# Shaping a helical minibinder against a bacterial sterol carrier protein

A methionine on one of the target's helices lay at the heart of this binding site, with several binder side chains gathered around it. The target was a bacterial sterol carrier family protein, and the binder a 93-residue minibinder.

Target sequence: MNEVIKTAIHALEEKLPNGFDGSVKFEIENEGSVIVNETGCSESSDEADCTLTADKETFQDIMSGDLNSTAAFMQGKLKVDGDMGMAMRLASILA

Starting design: SEEEEEEEEIDIEFFARNFERLIRALKRMAERGGSEEAFRLARAAAENVVEEIPDPEDRAEFLAALERGSDDLDEYFEEALRTVRRIIRRRRR

Co-folded model of the target and the binder:
């Protein structure tokens, strides 16, 4: 498991200790993918209802609070495929 | 440089389309019985993206529209959508 992916999983587990009501895949460009769902957070390339795509730096800035994820989406730094409402619910938790 | 000009115009239209996409998704969530969560998410989104509106008059107009709809989710979504459509029309002129 990639250290970037491992760090992302730890950060997401801290924010989502009881999992997430939905399925969202984080595609971190050139690093891999992480899925959050009702059972928690894991490295996975499976399908999800919503897929968020960005580079490593964008995800790191979002998780650190230096970049708001909705602003990143509006700027085109974060791409959202699938269920936008699910993405918005997740974004509010991560903020 | 021609790509840069198109990218700037696309960025503005891209912003308007993305914001409309956000608001419509939240309205659907509210209609499914998640209205308090949808309102909270819509307010958070608006507060976080207001600084991304490049034109200060559009920015002020957007903030005023959100304040007008602050008491009623249906009004909030309608004001937000109306403002986005107005920005799109203005940018196309």
């Amino acid at each position: 498991m990639n250290e970037v992916i491992k760090t992302a999983i730890h950060a997401l587990e801290e924010k989502l200790p009881n999992g997430f009501d939905g399925s969202v895949k984080f595609e971190i460009e050139n690093e891999g993918s992480v899925i959050v769902n009702e059972t928690g957070c894991s490295e996975s390339s499976d399908e999800a209802d919503c897929t968020l795509t960005a580079d490593k730096e964008t995800f790191q800035d979002i998780m650190s609070g230096d970049l708001n994820s909705t602003a990143a989406f509006m700027q085109g730094k974060l791409k959202v495929d699938g269920d936008m409402g699910m993405a918005m619910r997740l974004a509010s938790i991560l903020a | 440089s021609e790509e840069e000009e198109e990218e700037e115009e696309i960025d503005i239209e891209f912003f308007a389309r993305n914001f409309e996409r956000l608001i419509r998704a939240l309205k659907r969530m509210a209609e499914r019985g998640g209205s308090e969560e949808a309102f909270r998410l819509a307010r958070a989104a608006a507060e976080n993206v207001v600084e991304e509106i490049p034109d200060p008059e559009d920015r002020a107009e957007f903030l005023a529209a959100l304040e007008r709809g602050s008491d009623d989710l249906d009004e909030y979504f309608e004001e937000a959508l109306r403002t986005v459509r107005r920005i799109i029309r203005r940018r196309r002129r």

That methionine was the target's Met74. The binder's first helix ran past it toward the target's Met84 and Met88, while its second helix met the target's Asn68, Ala71, Gln75 and Arg89. Every structure described here, and every gain, loss or tie, was estimated by computation rather than measured. Each mutant was built from the best design so far and compared with it, and substitutions always refer to the binder.

## The first helix, from Gly76 to Met88 of the target

The first mutant, R21D with E52D, scored below the starting design. The binder's Arg21 had hydrogen-bonded to the backbone of the target's Val80 and rested on Met84, while Glu52 had hydrogen-bonded to the target's Gln75. The mutant could not be placed reliably on the target. Aspartate may have been too short in either position.

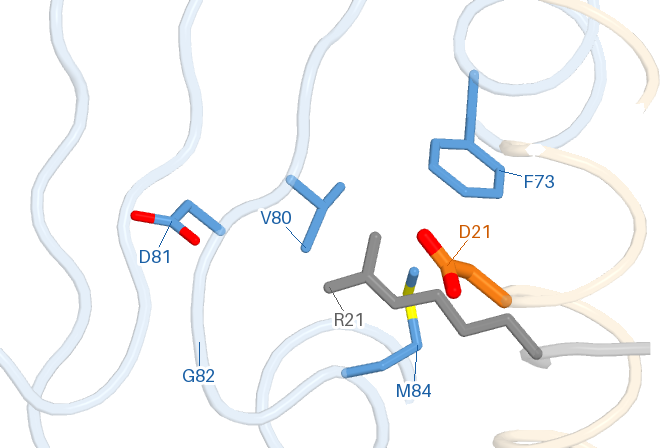
R21D near the target's Val80 and Met84, with the old side chain gray, the new one orange and target residues blue. Throughout, dashed lines are the polar contacts of just the one model drawn; the text counts only contacts that most of the models share.

L26M ranked level with the starting design. The binder's methionine lay against the target's Met88 just as leucine had, one nonpolar side chain standing in for another of similar size.

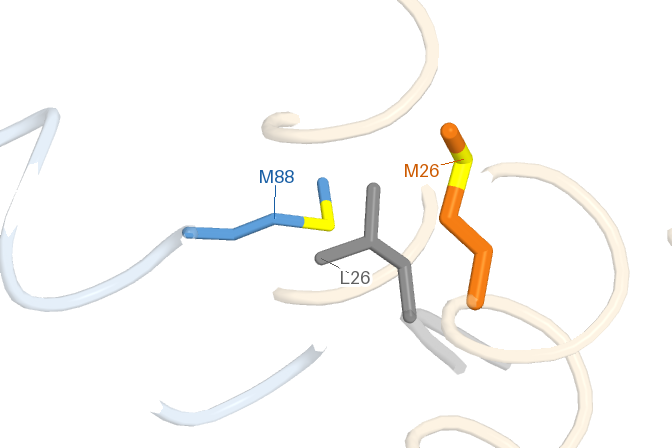
L26M beside the target's Met88.

Together, F14W and R21I were expected to hurt, and they yielded no dependable bound structure. The binder's Phe14 had covered the target's Gly76. Tryptophan needed more room, and isoleucine could not supply arginine's hydrogen bond, so either could have been responsible.

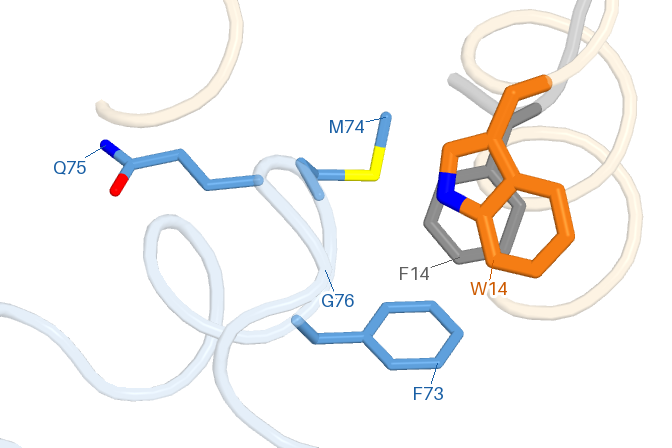
F14W near the target's Met74, Gln75 and Gly76.

The mutant carrying N18M and L22Y ranked lower, with its position on the target uncertain. The binder's Asn18 had touched the target's Phe73 and Met74, and Leu22 had nestled among Phe73, Met84 and Met88. Both replacements were larger, so crowding was one possibility.

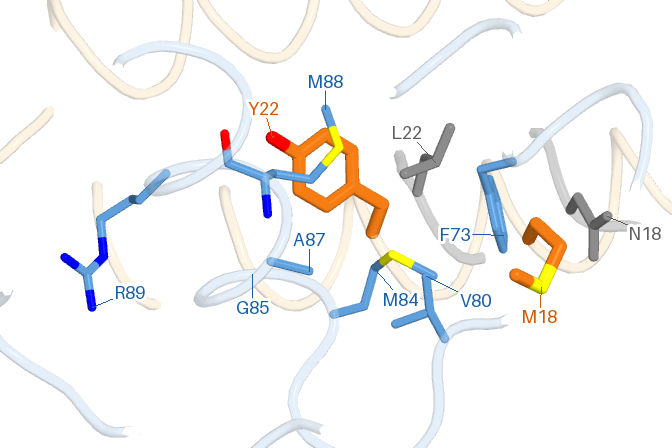
L22Y and N18M laid onto the earlier design's pose, near the target's Phe73, Met84 and Met88.

## Both helices along the target's methionines

E37A with A45L scored below the starting design. In the binder's second helix, Glu37 had only grazed the target's Arg89, and Ala45 had grazed Thr70 and Met88. With no trustworthy model of the complex, the lost charge could not be weighed against the added bulk.

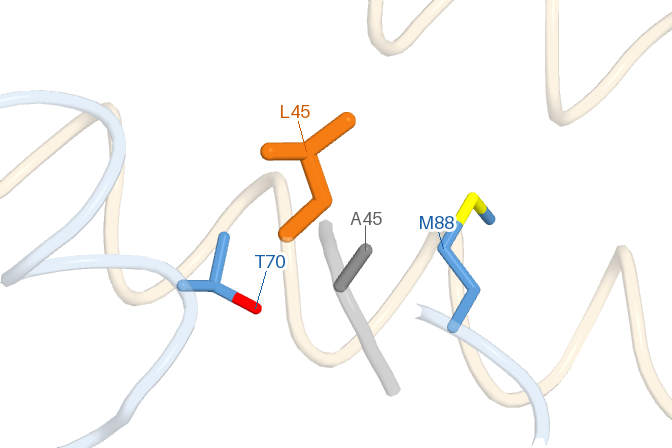
A45L near the target's Thr70 and Met88.

Combining F19M and M29F lowered the ranking and left the binding mode unresolved. The binder's Phe19 had leaned on the target's Met74, and Met29 on Gly85. Glycine lets a partner come close to the backbone, where a rigid ring might have fitted less easily than methionine.

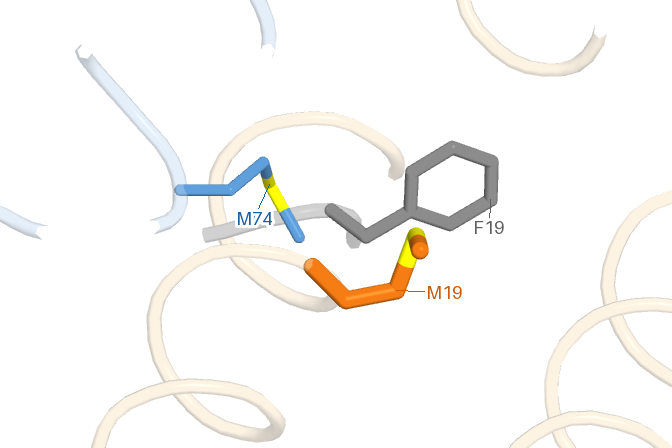
F19M beside the target's Met74.

A25Y with E52D was also expected to hurt, and no convincing complex emerged. The binder's small Ala25 had sat against the target's Met84, perhaps with no space for tyrosine. Shortening Glu52 could also have disturbed its contacts with the target's Ala71 and Gln75.

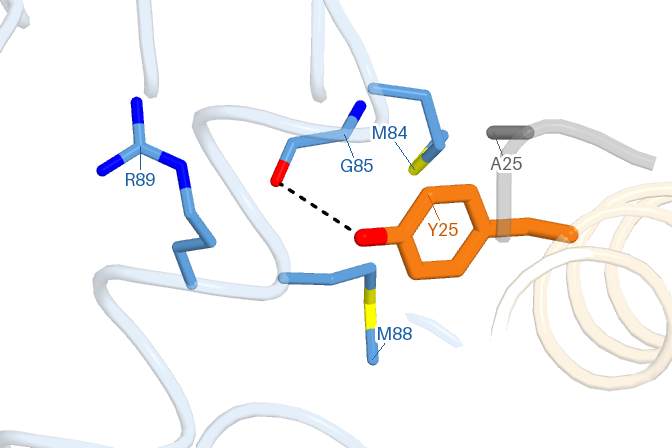
A25Y near the target's Met84, Gly85 and Met88.

R21H and L41V together ranked lower, again without a reliable placement. Histidine lacked the reach that had carried the binder's Arg21 to the target's Val80. Valine was shorter than Leu41, which had touched the target's Met88 and Arg89. All three Arg21 replacements had ranked lower, though none was tested alone.

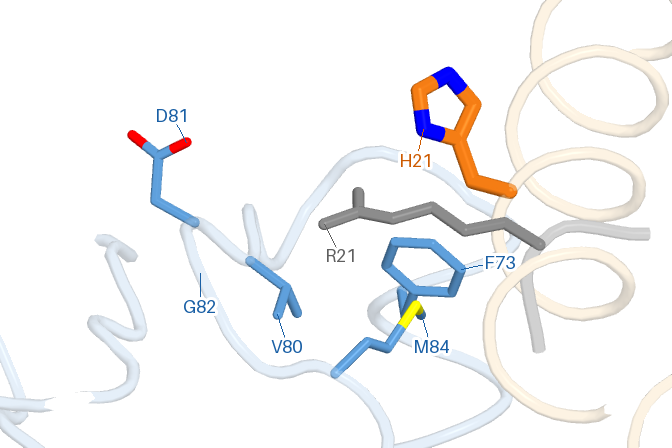
R21H near the target's Val80, Gly82 and Met84.

On its own, L41Q made no appreciable difference. Glutamine kept no lasting contact with the target, but the binder's Met29 picked up the target's Met88. That may have compensated for the missing leucine.

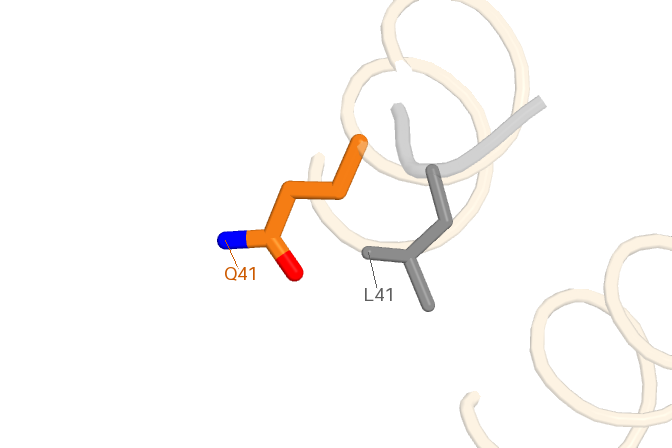
L41Q with the old binder laid onto the new pose, and no target residue close enough to be drawn.

The F19Q and L41Y mutant scored below the starting design, and its bound arrangement was unclear. It put a polar amide where the binder's Phe19 had met the target's Met74, and a large ring where Leu41 had met Met88 and Arg89. Their effects could not be separated.

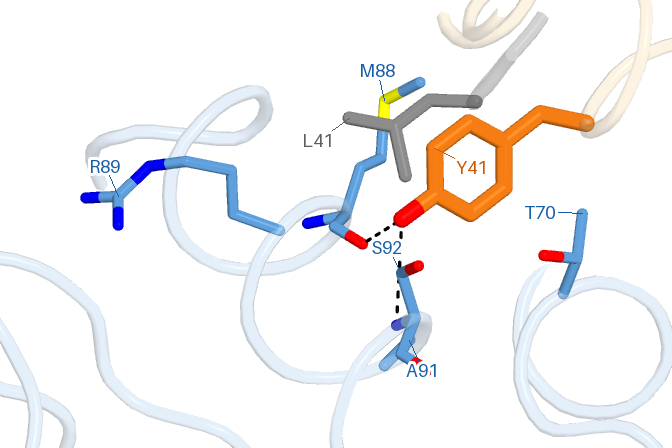
L41Y near the target's Met88, Arg89 and Ser92.

L26F with R40E came out about even. The binder's Phe26 preserved the contact with the target's Met88. Arg40 had merely brushed the target's Ser92, and glutamate made no persistent contact, so little appeared to be at stake there.

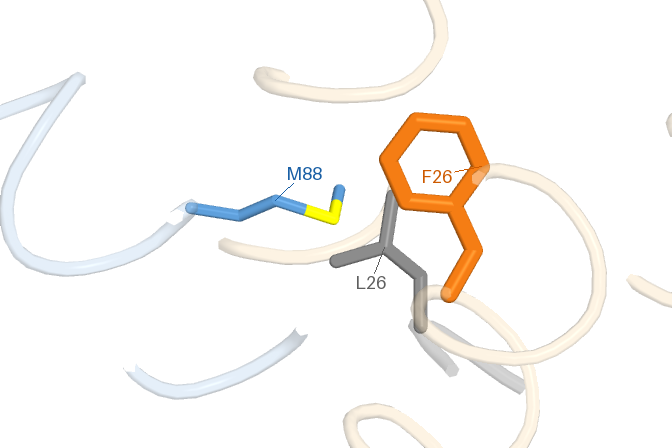
L26F beside the target's Met88.

N18V with E37D was expected to hurt and could not be positioned with confidence. Valine removed the binder's amide beside the target's Phe73 and Met74, while aspartate shortened the acidic side chain near the target's Arg89. Either might have mattered. The starting design remained the best design so far.

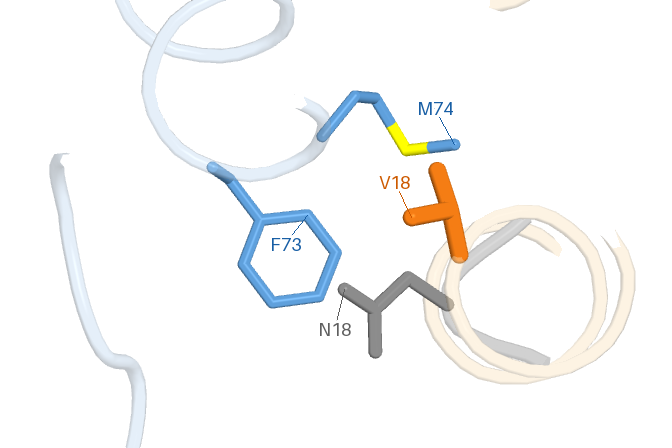
N18V laid onto the earlier design's pose, near the target's Phe73 and Met74.

## The target's Asn68 to Ala71 edge and the neighboring core

The mutant with E6N and N48V scored far above the starting design. Binder position 6, in a loop, had no stable target contact before or after. Asn48 had touched only the target's Asn68, whereas Val48 also reached Thr70 and Ala71, although the binder's Phe19 eased away from Met74.

Valine's methyl groups suited those of threonine and alanine, making N48V the likelier cause, but it was never tested alone. This mutant became the best design so far, and both substitutions were carried forward.

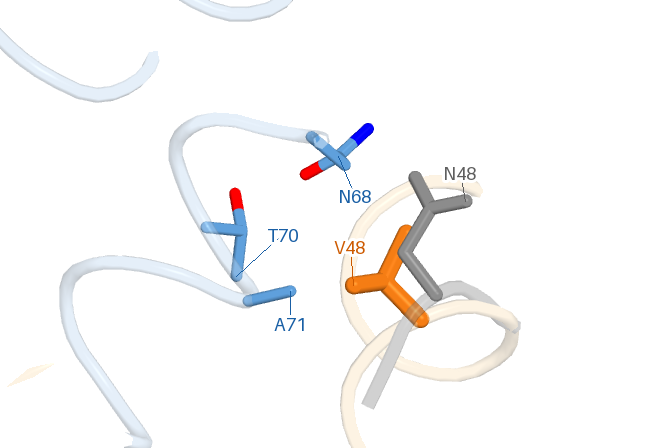
N48V against the target's Asn68, Thr70 and Ala71.

A25V ranked far lower than the new best design. Valine still touched the target's Met84, and the binder's Phe19 regained Met74. However, the binder's Leu22, Leu26 and Val48 lost the target's Phe73, Met88 and Asn68, respectively. Two extra methyl groups seemed enough to shift the fit across both helices.

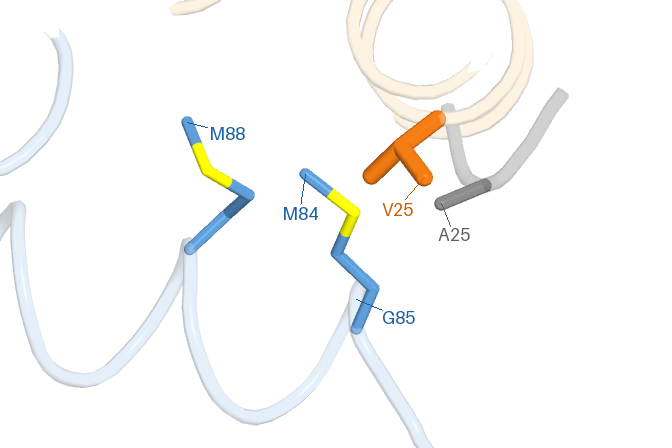
A25V near the target's Met84, Gly85 and Met88.

F19M with L22V scored below the best design so far. The binder's Met19 sat more fully against the target's Met74 than phenylalanine had. Val22 kept the target's Phe73 and Met88 but no longer reached Met84, suggesting that it was too short.

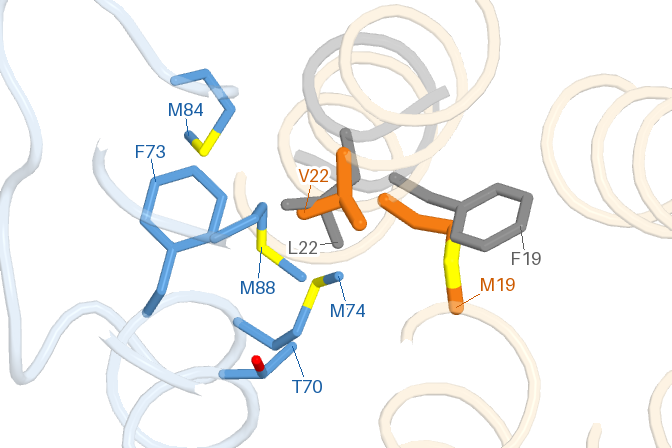
L22V and F19M near the target's Phe73, Met74, Met84 and Met88.

Paired with R40N, F19M left the ranking essentially unchanged. The binder's Met19 only skimmed the target's Met74, like Phe19 before it. Asn40 gave up a hydrogen bond that Arg40 now made to the target's Ser92, with no evident cost. The tie pointed to L22V as the previous mutant's likelier liability.

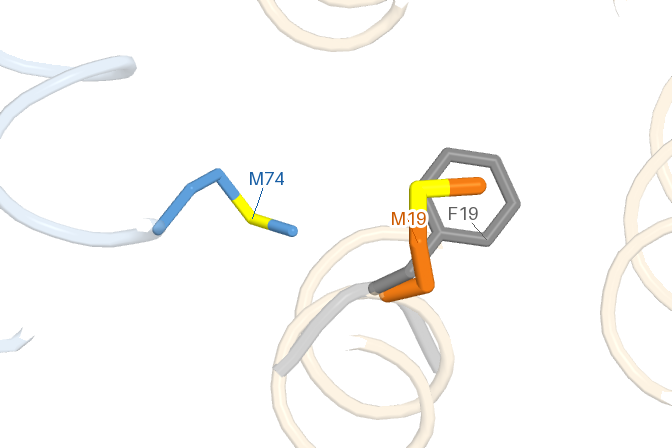
F19M next to the target's Met74.

F14I together with L22Q ranked higher. The binder's Ile14 traded phenylalanine's firm contact with the target's Gly76 for light touches on Met74, Gln75 and Gly76. Gln22 retained all three of leucine's target partners, Phe73, Met84 and Met88, and the binder's Phe19 settled back onto Met74.

Glutamine, though polar, was long enough to span this nonpolar patch. The contacts did not reveal which substitution helped, and both were kept in the new best design so far.

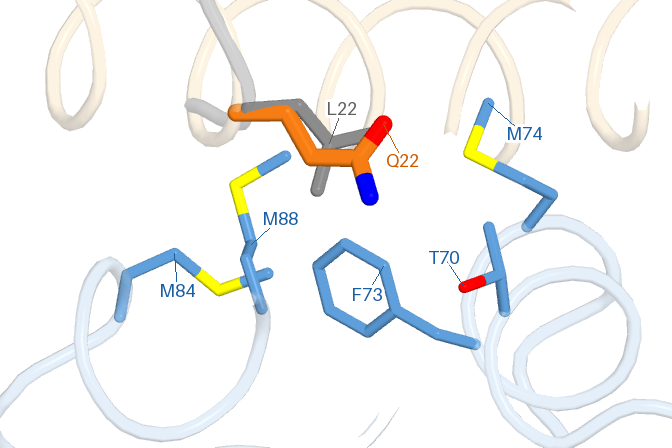
L22Q among the target's Phe73, Met74, Met84 and Met88.

## The second helix at the target's Gln75 and Arg89

E52F was expected to help. The binder's Phe52 gave up glutamate's hydrogen bond to the target's Gln75, but still lay against Ala71 and Gln75 and added Met74. The binder's Gln22 also shifted from the target's Phe73 to Met74.

Aromatic rings pair well with methionine, and covering Met74 plausibly outweighed the lost hydrogen bond. The need here seemed to be reach, which aspartate had lacked, more than charge. The substitution was carried forward.

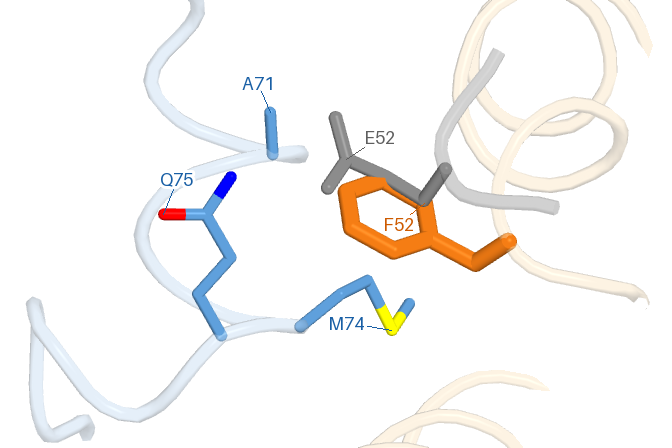
E52F against the target's Ala71, Met74 and Gln75.

E37Q scored far below the best design so far. By this stage the binder's Glu37 formed a salt bridge with the target's Arg89. Glutamine, similar in size but neutral, kept the contact without the bridge. The binder's Gln22 moved back from the target's Met74 to Phe73, Val49 lost Met74, and Val48 lost Asn68. The charge pair apparently helped hold the whole interface in position.

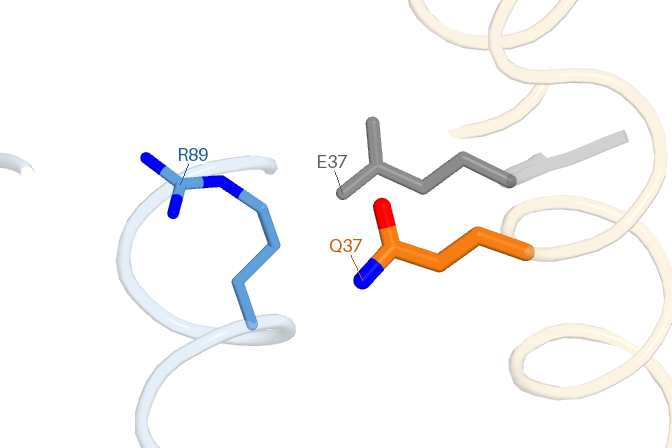
E37Q beside the target's Arg89.

## The whole interface

The best design overall carried E6N, F14I, L22Q, N48V and E52F. It ranked far higher than the starting design, and its predicted interface was modelled with confidence.

Final design: SEEEENEEEIDIEIFARNFERQIRALKRMAERGGSEEAFRLARAAAEVVVEFIPDPEDRAEFLAALERGSDDLDEYFEEALRTVRRIIRRRRR

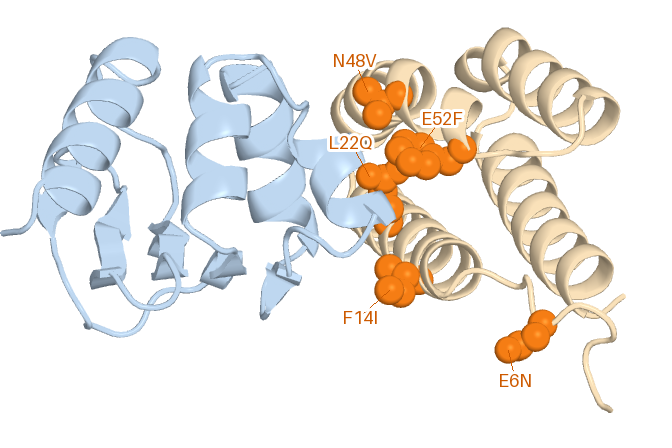
The final complex, with the target pale blue, the binder pale orange and side chains that differ from the start as orange spheres.

The predictions favored a largely nonpolar collar around the target's Met74, formed by the binder's Phe15, Asn18, Phe19, Gln22, Val49 and Phe52. Phenylalanine suited binder position 52, and valine appeared to suit position 48, facing the target's Thr70 and Ala71. Position 22 seemed to need the reach of leucine or glutamine, while position 25 was best left as alanine against the target's Met84.

Among polar residues, the clearest preference was for glutamate at binder position 37, opposite the target's Arg89. The binder's Arg21 and Asn18 also looked worth keeping, although they were only changed in pairs. In the final model, Arg21 hydrogen-bonded to the target backbone at Val80 and Gly82, and Asn18 at Phe73.

Binder position 26 accepted other large nonpolar side chains, position 40 tolerated glutamate or asparagine, and position 41 tolerated glutamine. The predictions argued most strongly against enlarging Ala25 or neutralizing Glu37, and more tentatively against shortening the side chains at binder positions 21, 22 and 52.